Reshaping a minibinder against the UPF0102 protein CMQ46_13215

A methionine on a strand of UPF0102 protein CMQ46_13215, from Gammaproteobacteria, marked the site studied here. It belonged to a hydrophobic patch on the target, next to an acidic loop, and an 86-residue helical minibinder lay across both. The structures were all models, so every effect on binding should be read as computed rather than measured.

Target sequence: MKPADRRQAGHQLESLAASWLDQQGLQLVQQNFYCRVGEIDLIMMDEDTVVFVEVRFRSRTSFVDPISSINRKKQQRIIKTALYYLQRNKISNSARCRIDVLGISSASAGNYQFEWIKNAIQT

Starting binder: DDDDDDDDDGSPRAKARATSGFFRVYRIKSRRYRRQIEAAGGEAAERVRRAYRRFRRQMRRLWNRYQNGEITARQFLRRLARIARQ

Predicted structure:
């Protein structure tokens, strides 16, 4: 155990998202996948479907849904990164996959609210 | 294990093999369980759902042990194959 290795402050929301989605029945496979093309926050399984999740923090006063806050270039980068991940791990071309968005907003007293949009970014 | 370079548990190849295997077994078994549930009725379907929940717990536990460094990629793949044969 590395005594200086503390909980990484910059990944608290992603870990919270992973825990919440796990409670919804998804199986976490990997956090924070990076490659030259882009990055994926969470990679999970929902039954036979590979699920790539983009985690977004939102202000409580925002009226913008989590999908519309992700511009087209970012969406294309996420799609390309997901495809690269599938190829790198030799996942069949016939495999079901989707890209979800999980919006997280702070609520009172340190609570969080979640908005999970399945198949939010369509390939 | 004789050669560190080829059998290194932490190598990109070992991790890719473990990940690929995990996805393959998870997808194949989940699809099979879903088909069995759809084909069955009443009590039979519920028995299959219980078996499916057990399978998912096994896979979660196995994956976590591998990710936490508790077992090697070779040990992981060997146990994964056992689960696949259930």
């Amino acid at each position: 155990m590395k005594p200086a290795d503390r909980r990484q402050a910059g990944h608290q929301l992603e870990s919270l998202a992973a825990s919440w989605l796990d409670q919804q029945g998804l199986q976490l496979v990997q956090q924070n996948f990076y490659c030259r093309v882009g990055e994926i926050d969470l990679i999970m399984m929902d039954e036979d479907t590979v699920v790539f999740v983009e985690v977004r923090f939102r202000s409580r006063t925002s009226f913008v849904d989590p999908i519309s806050s992700i511009n087209r270039k970012k969406q294309q980068r996420i799609i390309k990164t997901a495809l690269y991940y599938l190829q790198r791990n030799k996942i069949s071309n016939s495999a079901r996959c989707r890209i979800d968005v999980l919006g997280i907003s702070s609520a009172s007293a340190g609570n969080y609210q979640f908005e999970w949009i399945k198949n939010a970014i369509q390939t | 294990d004789d050669d560190d370079d080829d059998d290194d548990d932490g190598s990109p190849r070992a991790k890719a093999r473990a990940t690929s295997g995990f996805f393959r077994v998870y997808r194949i078994k989940s699809r099979r369980y879903r088909r069995q549930i759809e084909a069955a009725g009443g009590e039979a379907a519920e028995r299959v759902r219980r078996a499916y929940r057990r399978f998912r717990r096994q896979m979660r536990r196995l994956w976590n042990r591998y990710q936490n460094g508790e077992i090697t990629a070779r040990q992981f793949l060997r146990r994964l194959a056992r689960i696949a044969r259930q």

The binder's second helix set F22, F23 and Y26 against the patch around target V29 and M45, while its R31 and R34 faced the loop bearing target E47 and D48. From the third helix, R60 paired with target D22, and W63 hydrogen-bonded to the backbone of target V29. Each trial made one swap in the baseline, the best binder up to that point.

Trial 1 made the swap A16S in the second helix, where the alanine only grazed target N89. This was predicted to strengthen binding, and it became the baseline. The serine hydrogen-bonded to the backbone of target R88, suggesting that a small polar group could make use of a spot where a methyl group did little.

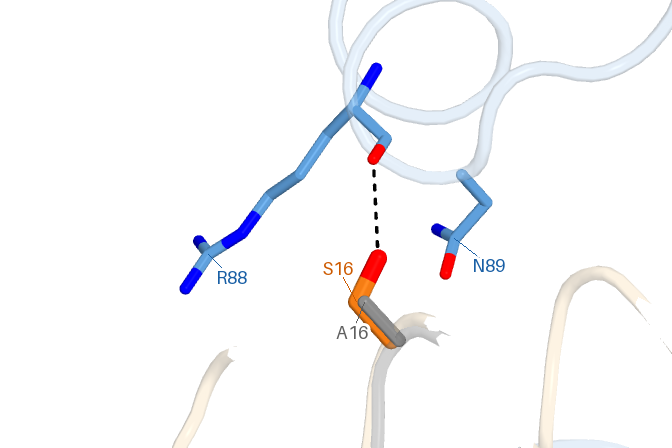
A16S beside target R88 and N89, with the old side chain in gray, the new one in orange and target residues in blue. Each close-up shows one of several predicted models, with close polar atoms joined by dashes; the discussion ignores those that don't recur across predictions.

Trial 2, S30N, changed a second-helix serine resting against target E47 and D48. The variant was expected to be a far weaker binder and was dropped. It could not be placed reliably on the target; perhaps the amide fitted poorly so close to the loop.

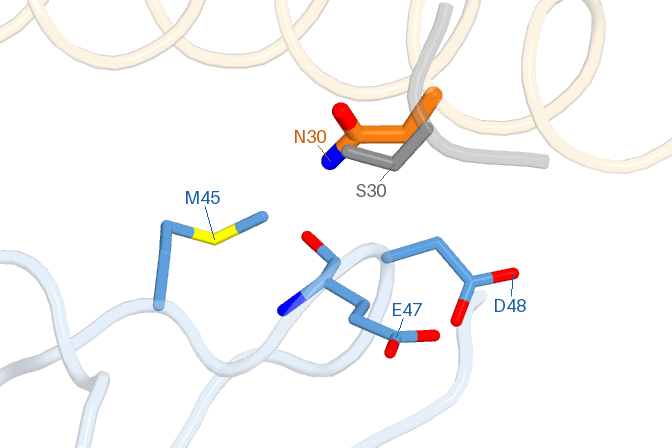
S30N with target M45, E47 and D48.

In trial 3, Y26A replaced the second-helix tyrosine lying across target Q27, M45 and E47. The modelled interaction got weaker, so the tyrosine stayed. Alanine reached only M45, and a new contact between binder R60 and target Q27 apparently did not make up for the surface the ring had covered.

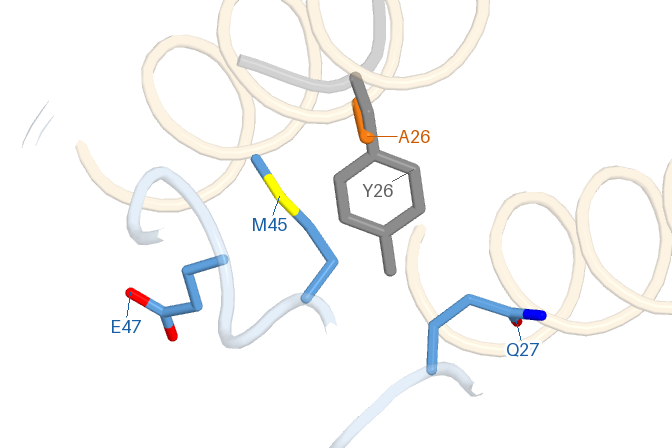
Y26A with target Q27, M45 and E47.

Trial 4 tested R60Y at the third-helix arginine that formed a salt bridge with target D22. The swap was predicted to weaken binding greatly and was discarded. No dependable bound arrangement emerged, but tyrosine has no positive charge to offer an aspartate, making the loss of that pairing a likely cause.

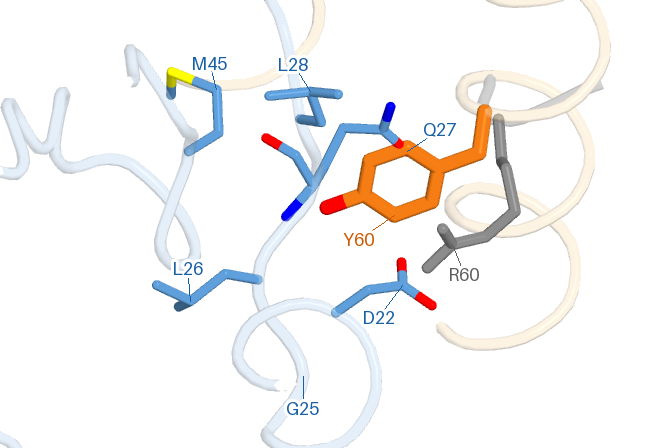
R60Y laid onto the earlier design's pose, near target D22, G25, L26, Q27 and L28.

Trial 5, R79I, altered a fourth-helix arginine with no lasting target contact. The design ranked lower and was set aside. Isoleucine did not engage the target either, so the contacts do not explain the result.

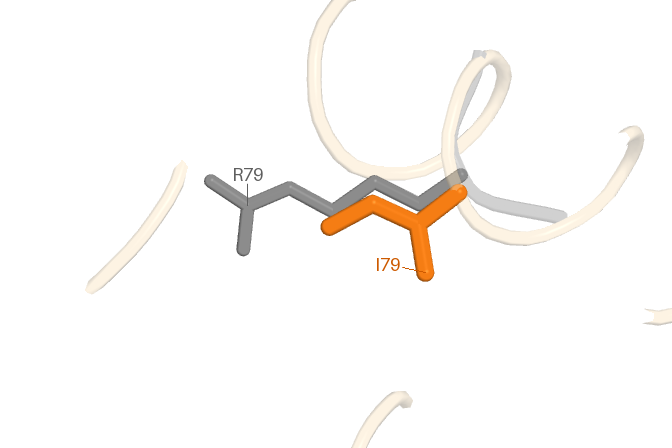
R79I, with no target residue near enough to draw.

Trial 6 introduced R56Y in the third helix, where the arginine brushed target G25. This was expected to reduce affinity sharply, and the baseline stood. The variant's position on the target was uncertain. A rigid ring may have been harder to accommodate beside that loop than a flexible chain.

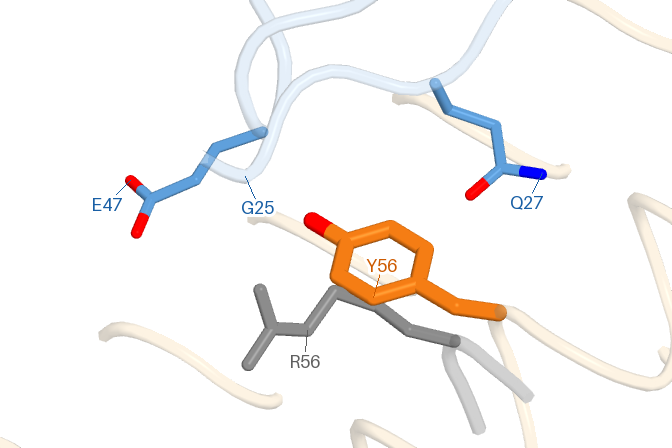
R56Y with target G25, Q27 and E47.

Trial 7, Y26L, returned to the tyrosine covering target Q27, M45 and E47. The modelled interaction got much weaker, and the swap was dropped. The complex had no trustworthy geometry. Together with the alanine result, this suggested a preference for tyrosine's flat, polar-tipped ring, although the contacts do not show why leucine fared worse than alanine.

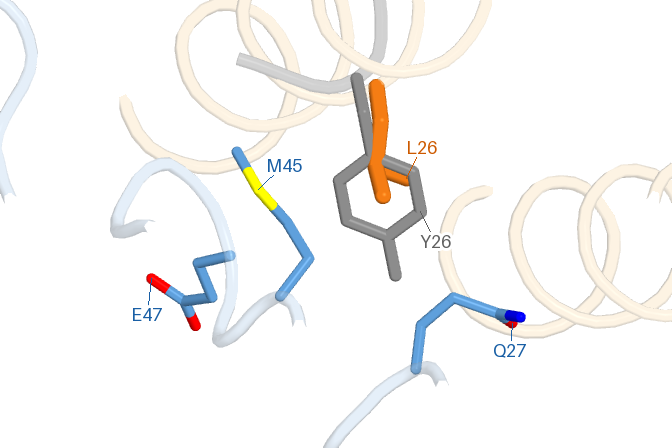
Y26L with target Q27, M45 and E47.

In trial 8, R31N replaced a second-helix arginine salt-bridged to target D48. It was predicted to weaken binding and was not kept. Asparagine still touched D48, but a neutral contact was probably worth less than a pair of opposite charges.

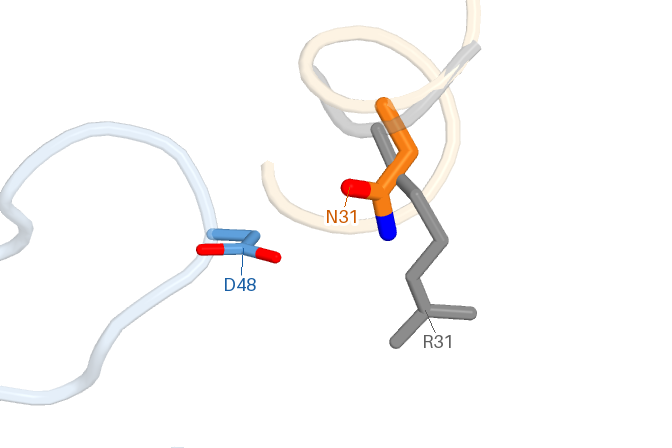
R31N with target D48.

Trial 9 made the swap R27Y in the second helix, where the arginine lay along target M45, D48 and A95. The design ranked far lower, leaving the baseline unchanged. Tyrosine kept D48 and A95 but lost M45, while binder Y52 settled against target E47. Arginine's long hydrocarbon stem and charged tip may better suit this border between hydrophobic and acidic surfaces.

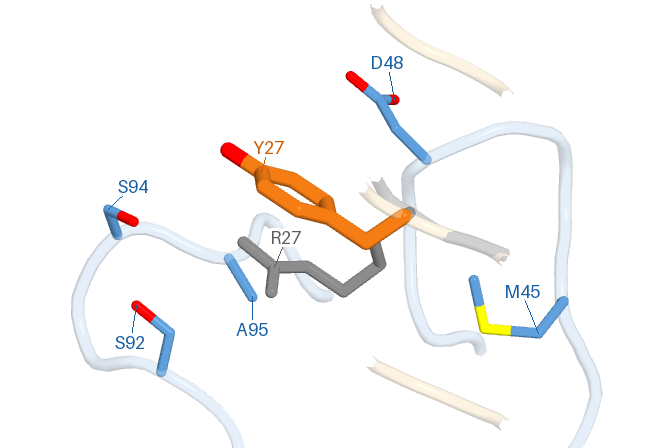
R27Y with target M45, D48, S92, S94 and A95.

Trial 10, R34Y, changed a second-helix arginine that formed salt bridges with target E47 and D48 while sitting near the like charge of target R96. The variant was expected to be a much weaker binder and was discarded. Tyrosine leaned on E47 and hydrogen-bonded to it, but the lost salt bridges seemingly outweighed any relief from repulsion.

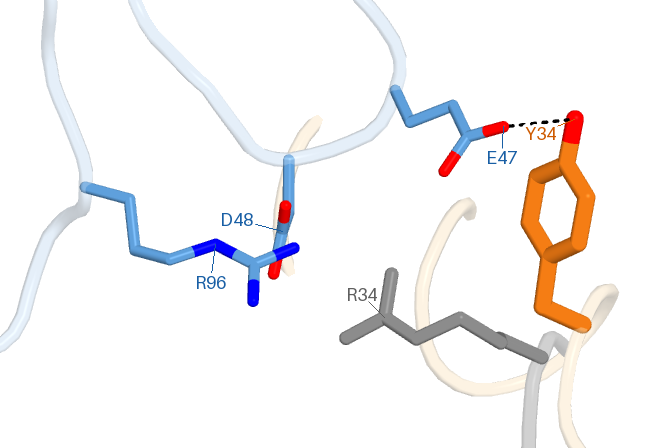
R34Y with target E47, D48 and R96.

Trial 11 tested Q67H at a third-helix glutamine in glancing contact with target V29. Predicted binding weakened greatly, so the glutamine stayed. The variant had no reliable placement, and so faint an original contact does not account for the size of the drop.

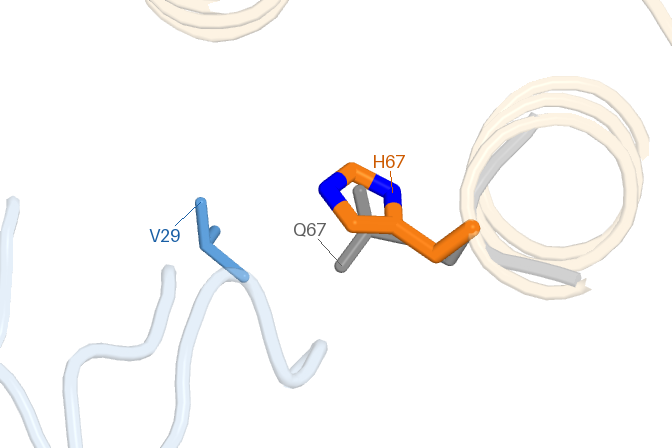
Q67H laid onto the earlier design's pose, beside target V29.

In trial 12, T19H replaced a second-helix threonine nestled against target N89. The swap was expected to reduce affinity and was left out. Histidine kept N89 and added target Q30, and binder Q67 gained a hydrogen bond to the backbone of target V29. These gains do not explain the decline, though the larger ring may have fitted less comfortably.

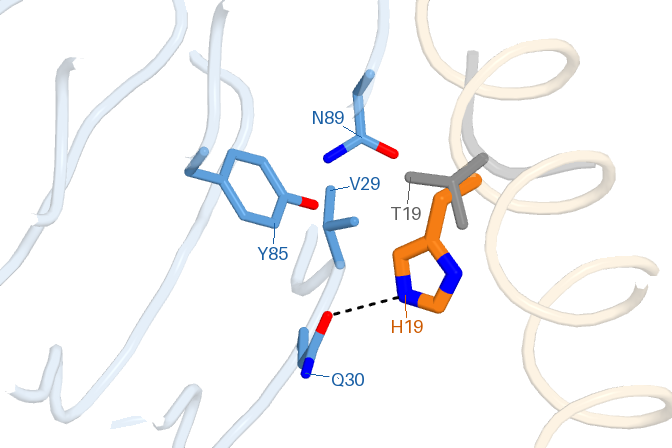
T19H with target V29, Q30, Y85 and N89.

Trial 13, T19W, changed the same threonine beside target N89. The design ranked far lower and was dropped, and its bound structure was unresolved. With histidine unfavorable and tryptophan more so, the position appeared to have little room for bulk.

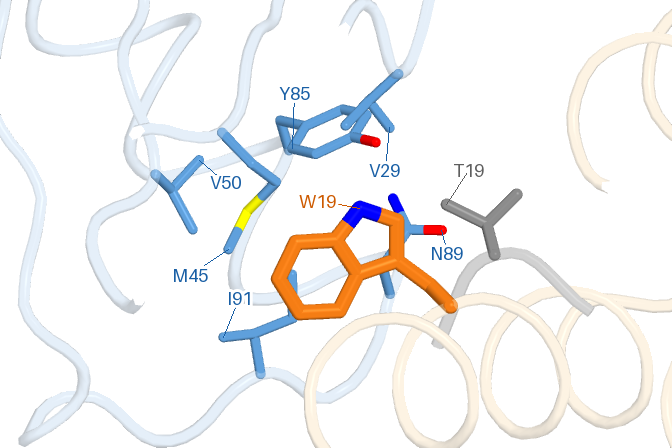
T19W with target V29, M45, V50, Y85, N89 and I91.

Trial 14 introduced R79L at the fourth-helix arginine that lacked a steady partner on the target. Predicted binding was essentially unchanged, and the baseline was retained. Leucine found no partner either, leaving its difference from isoleucine unexplained.

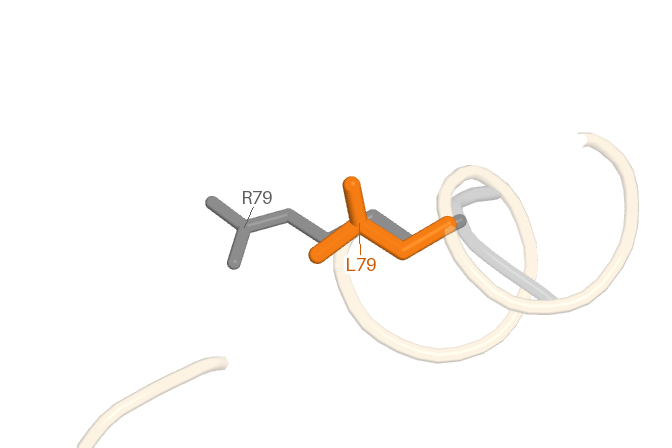
R79L, with no target residue close enough to show.

Trial 15, S20E, replaced a second-helix serine hydrogen-bonded to the backbone of target N89. The modelled interaction got weaker, so the serine remained. Glutamate only skimmed target N89 and K90. It is longer and lacks serine's hydroxyl donor, which probably cost it the backbone bond.

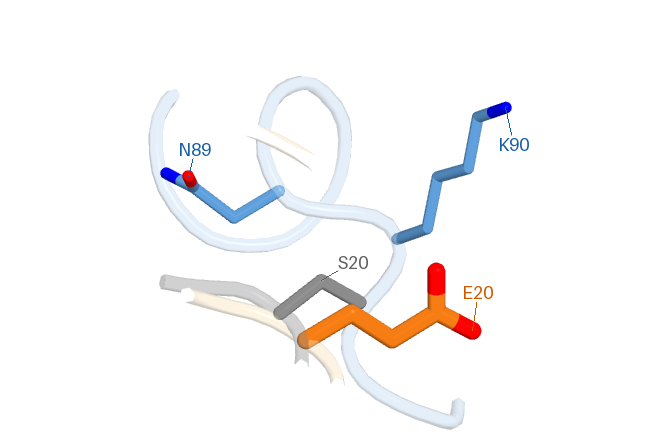
S20E with target N89 and K90.

Trial 16 made the swap Y52K in the third helix, where the tyrosine lightly touched target E47. This was expected to enhance affinity, and it joined A16S in the baseline. Lysine lay against E47 and formed a salt bridge with it, while binder R34 lost its own bridge to that residue. Giving target E47 and D48 separate positive partners may have served better than having R34 span both.

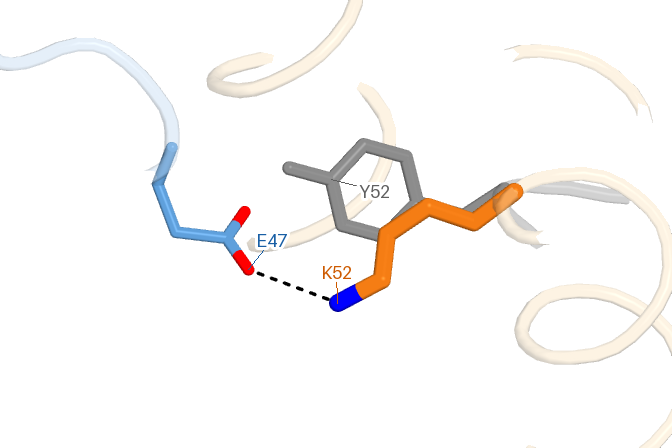
Y52K with target E47.

In trial 17, F23I changed the second-helix phenylalanine seated among target V29, M45, V50, Y85 and I91. The variant was expected to be a stronger binder and became the baseline. Isoleucine kept all those neighbors except V50, and close contacts appeared between binder S20 and target N89, binder Y26 and target E47, and binder R31 and target D48. The smaller hydrophobic side chain may have let the helix sit more snugly.

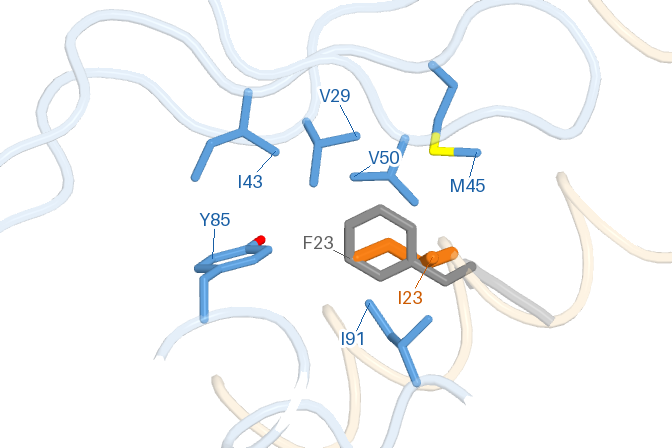
F23I with target V29, I43, M45, V50, Y85 and I91.

Trial 18 tested S30K at the second-helix serine adjoining target E47 and D48. It was predicted to weaken binding and was not adopted. Lysine kept both contacts and formed a salt bridge with E47. Binder S16 and R27 gained hydrogen bonds to the backbones of target R88 and D48, respectively, and binder T19 met target N89, but binder I23 lost target Y85. The extra charge pair may have come at the expense of hydrophobic fit. Serine outranked both larger replacements, though size alone cannot explain why asparagine fared worst.

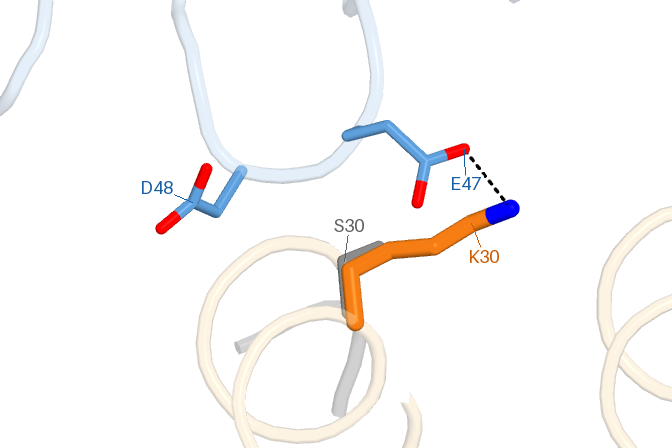
S30K with target E47 and D48.

The best design overall was A16S+F23I+Y52K. It was predicted to bind far more strongly than the starting binder, and its interface was modelled with confidence.

Final binder: DDDDDDDDDGSPRAKSRATSGFIRVYRIKSRRYRRQIEAAGGEAAERVRRAKRRFRRQMRRLWNRYQNGEITARQFLRRLARIARQ

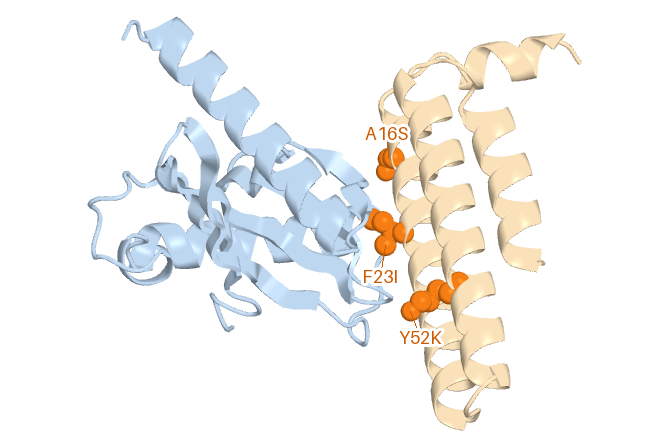
The whole final complex, with the target in pale blue, the binder in pale orange and the side chains that differ from the start as orange spheres.

Against this target, the predictions favor a binder that covers the hydrophobic patch with well-fitted side chains. At binder position 23, isoleucine was preferred to phenylalanine against target V29, M45, Y85 and I91. Position 26 favored tyrosine across target Q27, M45 and E47, and position 27 favored arginine between the patch and the loop. Binder F22 and W63 also covered target V29, although neither was varied.

Around that core, the predictions favor positive charges in particular places: binder K52 at target E47, binder R31 and R34 at target D48, and binder R60 at target D22. They favor small hydroxyl-bearing residues at binder positions 16, 19 and 20, by the target helix carrying R88 and N89, and at position 30, by the acidic loop. They argue against tyrosine in place of binder R27, R34, R56 or R60, histidine at 67, and larger side chains at 19, 20 or 30, even where these add contacts.